Scientist: What is the starting design, and how does it sit on its target?

Colleague: It is a 68-residue minibinder against a CHRD domain-containing protein from Salinigranum. All the structures and binding outcomes here come from computation, not from measurement.

Scientist: The target sequence is MSTRRTFLKTVGVGTIAATSLSTGVAARGKAGADLFAPLTSGETVPKVRSRATGTATFTADGDDLAYEVTLKNIVDVTQAHIHVGERGTTGGIVVTLIDFAPLSAPTGAGEDGTPQDPIVVSGTISDSDPELVASGVTVADLLANPAAYYVNVHTVDNQPGEIRGQLRAK

The starting binder is DLAEPRAEYRWMRDKYRRVIEEHGASPEIREAFDRLSAAVDSDDDAGFLDKAREANKRAYRLLLEALR

Which parts meet?

Colleague: Binder helices 1 and 3 lie against a mostly loop-lined surface. On helix 1, E8 and W11 meet target Q79, P5 and Y9 rest on target P160, and K15 forms a salt bridge with target D99. On helix 3, R53 and N56 hydrogen-bond to the backbone of target D157 and V156, respectively, while Y60, L63 and L67 gather around target L103.

Scientist: The first trial makes W11->H and K57->R. What happens?

Colleague: The pair is predicted to be beneficial and becomes the best design so far. H11 keeps tryptophan's contact with target Q79 and adds a hydrogen bond to it. R57 gives up lysine's contact with target V156 but forms a salt bridge with target D157, a good match for its guanidinium group. Binder N56 also loses a hydrogen bond to target Q159. Either swap could explain the gain.

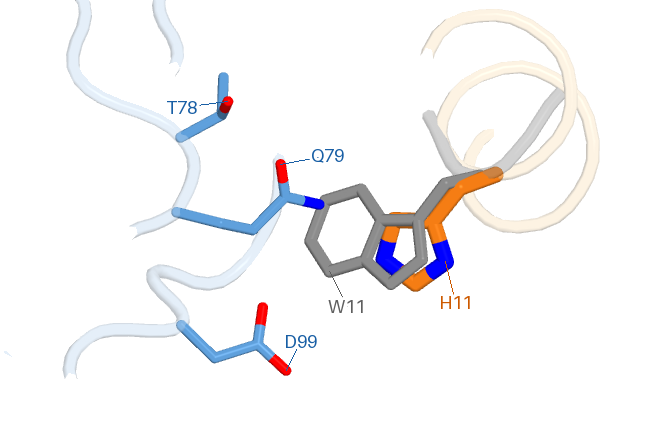
W11->H near target T78, Q79 and D99, with the old side chain gray, the new one orange and target residues blue. Throughout, dashed lines are the polar contacts of just the one model drawn; the text counts only contacts that most of the models share.

Scientist: Building on that, what about E8->M and M12->T in helix 1?

Colleague: They are predicted to be neutral, so neither is kept. M8 retains glutamate's contacts with target H154 and Q159 and also reaches H83 and I93. The shorter T12 loses target T78 but hydrogen-bonds to Q159. The gains and losses may cancel.

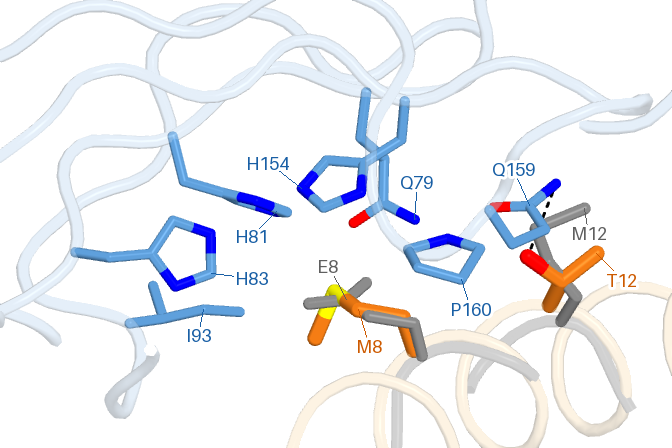
E8->M and M12->T with target H83, I93, H154 and Q159.

Scientist: And Y9->F with N56->A?

Colleague: That trial is predicted to be strongly deleterious and is dropped. F9 lies against target Q159 and P160 as tyrosine does. A56 cannot make asparagine's hydrogen bond to the target V156 backbone and only grazes that residue, and binder M12 loses target T78. The missing bond is a possible cause, but so is the missing tyrosine hydroxyl.

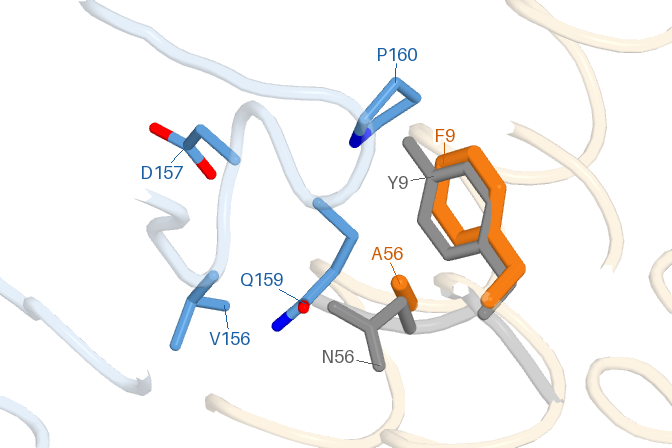
Y9->F and N56->A with target V156, Q159 and P160.

Scientist: What do V19->A and R53->P do?

Colleague: Their effect is predicted to be deleterious compared with the best design so far, which stays. Alanine loses valine's nonpolar contacts with target P102 and L103, and binder Y60 and L63 come off L103 too. R53 only brushes target D157 in this design, and proline makes no lasting contact, though it could distort helix 3.

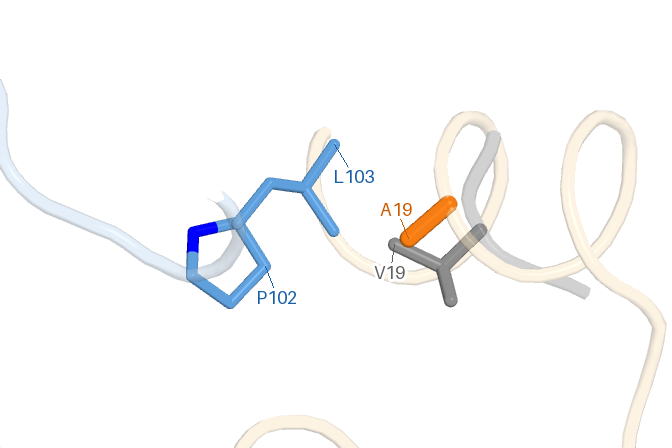
V19->A beside target P102 and L103.

Scientist: How does Y9->T fare with Y60->D?

Colleague: It is predicted to be deleterious and is set aside. The binder shifts, and T9 loses target P160 and scarcely reaches Q159. D60 hydrogen-bonds to target S104, but loses the ring's contact with L103 and brings a negative charge near target D76. Repulsion and the loss of aromatic surface probably both count.

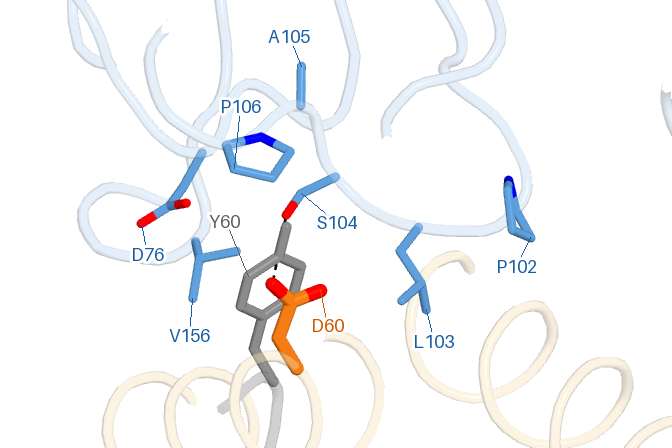
Y60->D with target D76, L103, S104 and V156.

Scientist: Suppose the swaps are E8->V and Y60->K.

Colleague: The result is predicted to be strongly deleterious, and both are discarded. E8 ordinarily meets target H154 and Q159, and Y60 covers target L103 and V156. The variant has no reliable placement, so there are no new contacts to explain the result.

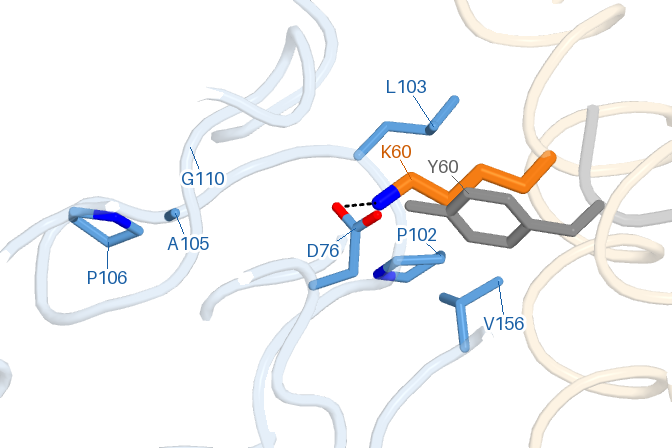
Y60->K with target D76, L103 and V156.

Scientist: What about E8->D and L67->I?

Colleague: These are predicted to be neutral and are not carried forward. The shorter D8 keeps target Q159 but no longer reaches H154, while I67 touches target L103 just as leucine does. The H154 contact seems dispensable here.

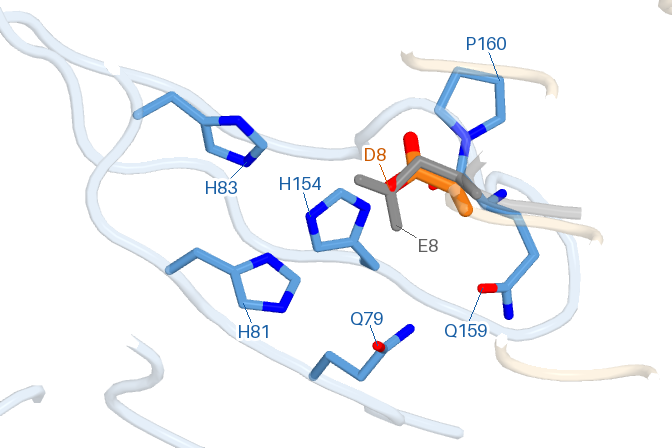
E8->D near target H154 and Q159.

Scientist: And N56->L with R57->N, side by side on helix 3?

Colleague: This combination is predicted to be neutral, leaving the best design so far unchanged. L56 replaces the hydrogen bond to the target V156 backbone with nonpolar contact on that residue. N57 trades the salt bridge with target D157 for a hydrogen bond. Apparently this loop accepts different chemistry, and neither original bond is essential.

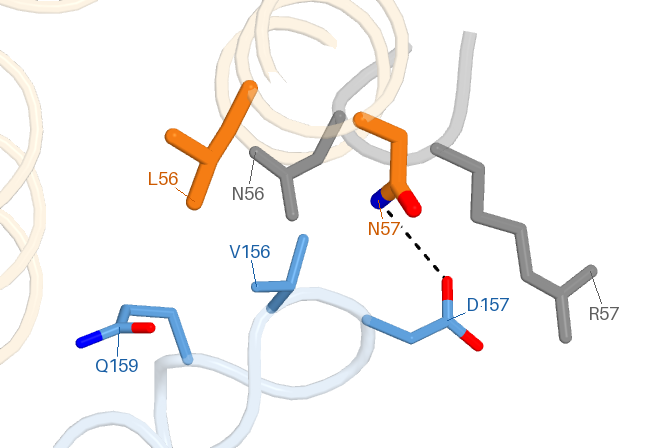
N56->L and R57->N with target V156, D157 and Q159.

Scientist: What follows from H11->W and K15->Q?

Colleague: Together they are predicted to be beneficial, and both enter the best design so far. Tryptophan gives up histidine's hydrogen bond to target Q79, but its larger ring spans target T78, Q79 and P102. Q15 stays on P102 while losing lysine's salt bridge to target D99 and hydrogen bond to the target F100 backbone. Binder Y16 also picks up target L103. Broader packing may outweigh exposed polar bonds, which compete with water, though neither swap is tested alone.

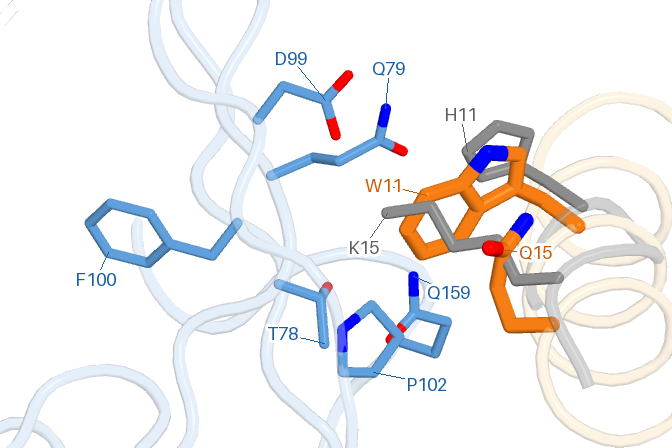
H11->W and K15->Q with target T78, Q79, D99, F100 and P102.

Scientist: From there, what about Y16->L and A55->P?

Colleague: The pair is predicted to be beneficial and gives a new best design so far. The contacts offer little explanation: L16 has less contact with target L103 than tyrosine, and neither residue at binder position 55 steadily touches the target. Binder R57 regains packing against target D157, while M12 loses target T78. A subtle change in helix shape is possible, but uncertain.

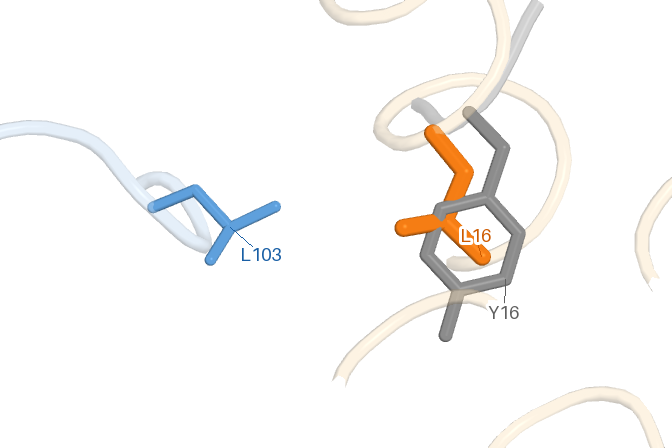
Y16->L beside target L103.

Scientist: How do P5->A and W11->F compare with that design?

Colleague: They are predicted to be strongly deleterious, so they are dropped. A5 still touches target P160, but F11 keeps only target Q79, losing T78 and P102. Binder E4 also loses target H83. The smaller ring may matter, as may the loss of proline's rigidity near the start of helix 1.

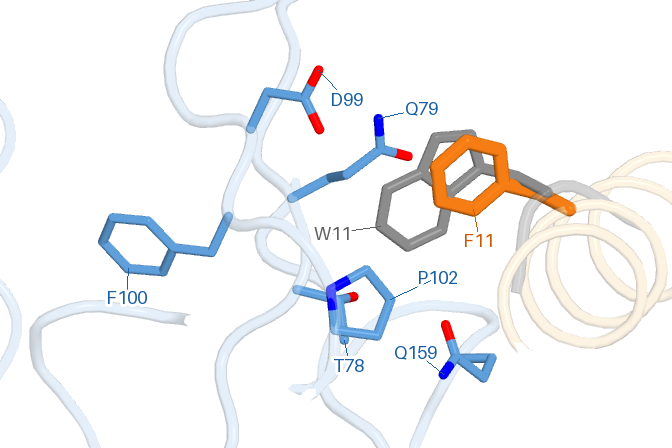
W11->F with target T78, Q79 and P102.

Scientist: Take L49->K and Y60->M, both on helix 3.

Colleague: That change is predicted to be strongly deleterious and is not adopted. In the best design so far, L49 rests on target P46, and Y60 hydrogen-bonds to target D76 while covering L103 and V156. The variant cannot be placed with confidence, so the cause is unclear. Still, lysine puts a charge where a nonpolar contact was, and methionine has neither ring nor hydroxyl.

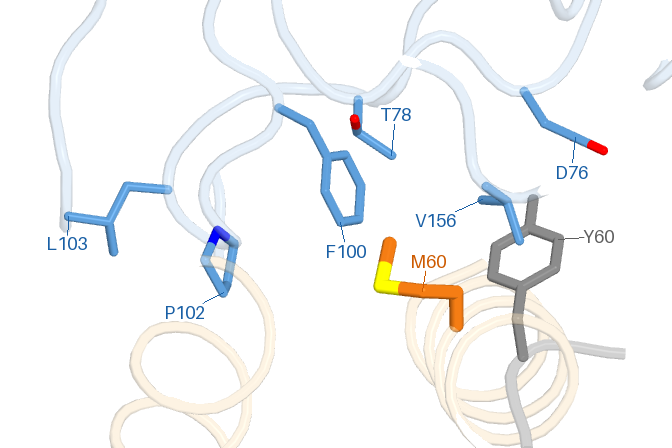
Y60->M with target D76, L103 and V156.

Scientist: What happens with E4->Q and R53->K?

Colleague: The outcome is predicted to be neutral, and neither is retained. Q4 keeps target H83 and G91 but loses T90. K53 lacks arginine's hydrogen bond to the target D157 backbone and only skims D157 and N158. Neither that bond nor the charge at binder position 4 appears essential.

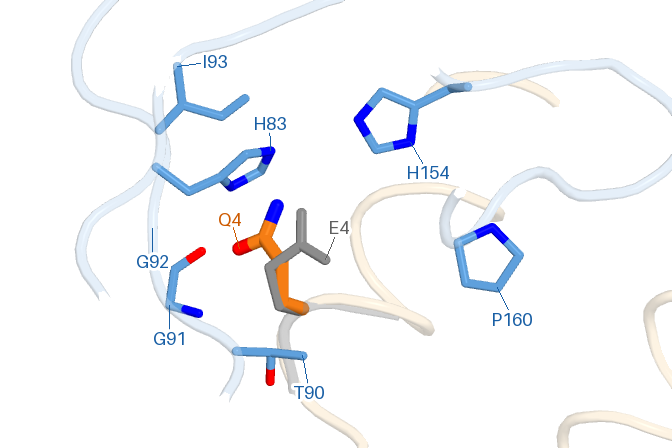
E4->Q with target H83, T90 and G91.

Scientist: And E4->D with R57->H?

Colleague: This trial is predicted to be strongly deleterious, and both swaps are left behind. D4 loses target H83, T90 and G91, and the binder moves, with its A3 backbone hydrogen-bonding to T90. H57 makes a hydrogen bond to target D157 in place of the salt bridge. Since N57 does likewise in a neutral trial, the shorter reach at position 4 is a plausible cause, though not an isolated one.

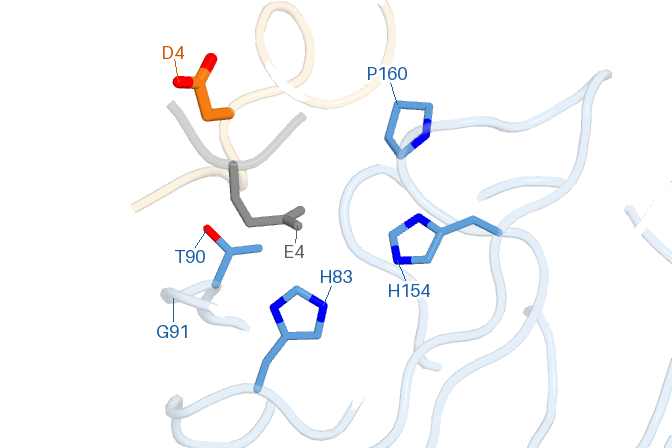
E4->D near target H83, T90 and G91.

Scientist: What about E8->Q and L16->Y?

Colleague: They are predicted to be neutral, so E8 and L16 stay. Glutamine keeps glutamate's contacts with target H154 and Q159. Y16 restores packing on target L103, and binder M12 regains target T78. This suggests that L16 alone may not account for the earlier gain, though Q8 complicates the comparison.

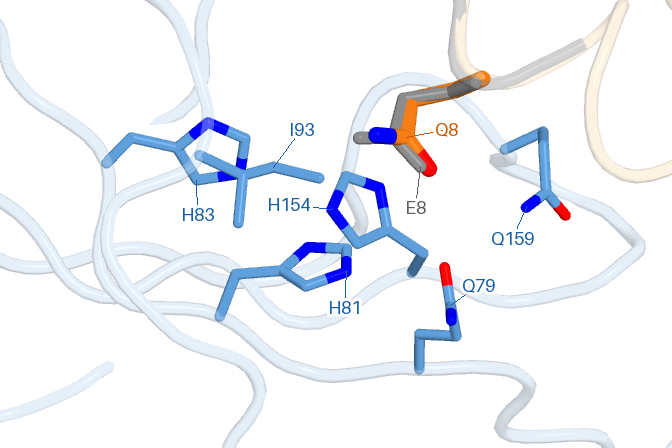
E8->Q with target H154 and Q159.

Scientist: How does Y9->F fare alongside R57->Y?

Colleague: The two are predicted to be strongly deleterious and are discarded. F9 keeps tyrosine's contacts with target Q159 and P160, while Y57 touches target D157 without a salt bridge. Both trials containing F9 fare badly, which casts suspicion on it, but the contacts reveal no role for the hydroxyl it lacks.

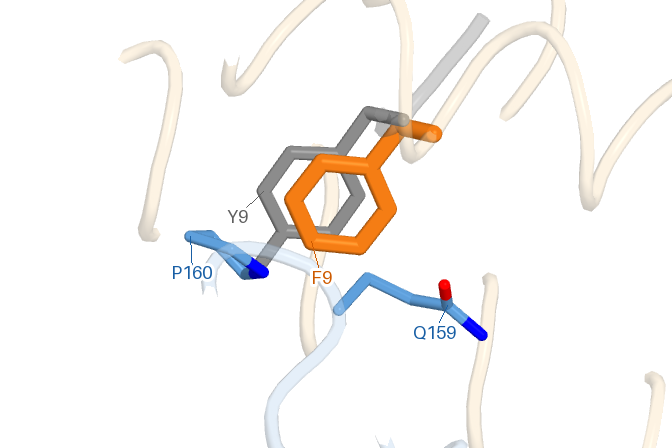
Y9->F against target Q159 and P160.

Scientist: And E8->R with N56->D?

Colleague: This pairing is predicted to be strongly deleterious and is not kept. No dependable binding arrangement emerges, so any reason is conjecture. Arginine reverses the charge and adds bulk beside target H154 and Q159. Aspartate cannot donate a hydrogen bond to the target V156 backbone and would put a negative charge near target D157.

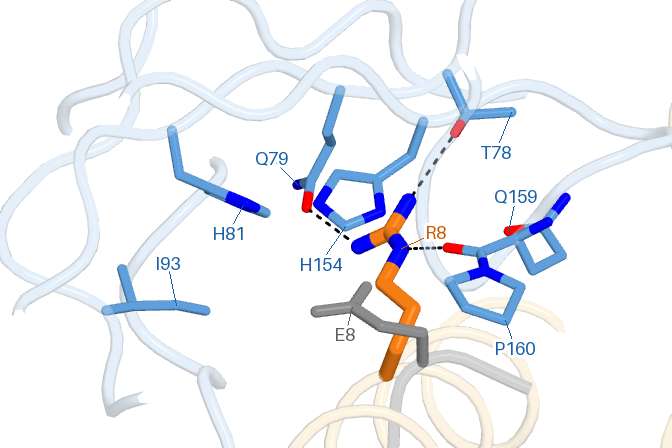
E8->R with target Q79, H154 and Q159.

Scientist: What do E8->Q and W11->Y give?

Colleague: They are predicted to be neutral, and the best design so far stands. Q8 again keeps target H154 and Q159. Y11 holds target Q79 and loses T78 and P102, but its hydroxyl hydrogen-bonds to target D99. That bond may compensate for the smaller ring in a way phenylalanine cannot.

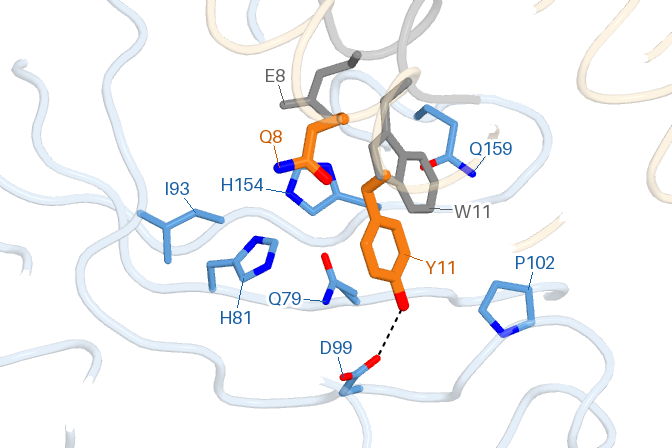
E8->Q and W11->Y with target Q79, D99, H154 and Q159.

Scientist: Which design is best overall?

Colleague: The one carrying K15->Q, Y16->L, A55->P and K57->R, with the original W11 restored. It is predicted to be far better than the start, with a confidently modelled interface.

Its sequence is DLAEPRAEYRWMRDQLRRVIEEHGASPEIREAFDRLSAAVDSDDDAGFLDKAREPNRRAYRLLLEALR

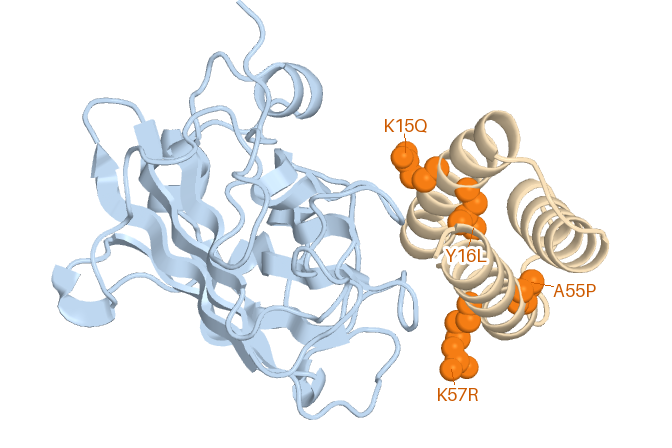
The whole final complex, with the target pale blue, the binder pale orange and side chains that differ from the start as orange spheres.

Scientist: So what does this target want from a binder?

Colleague: The swaps all come in pairs, so single-position lessons are inferences. On helix 1, the predictions favor tyrosine at 9 against target Q159 and P160, tryptophan or tyrosine at 11 over target Q79, and glutamate or glutamine at 4 to reach target H83. Position 8 tolerates glutamate, glutamine, aspartate or methionine, and position 15 needs no salt bridge.

On helix 3, they favor tyrosine at 60 between target D76, L103 and V156, asparagine or leucine at 56 against V156, and arginine at 57 facing target D157, with asparagine tolerated. Binder V19, L63 and L64 provide nonpolar cover for target L103, as L49 does for target P46. Proline at 55 accompanies a gain that the contacts leave unexplained.

The predictions argue against replacing either interface tyrosine, shortening position 4, shrinking 11 to phenylalanine, or placing acidic side chains near target D76 and D157.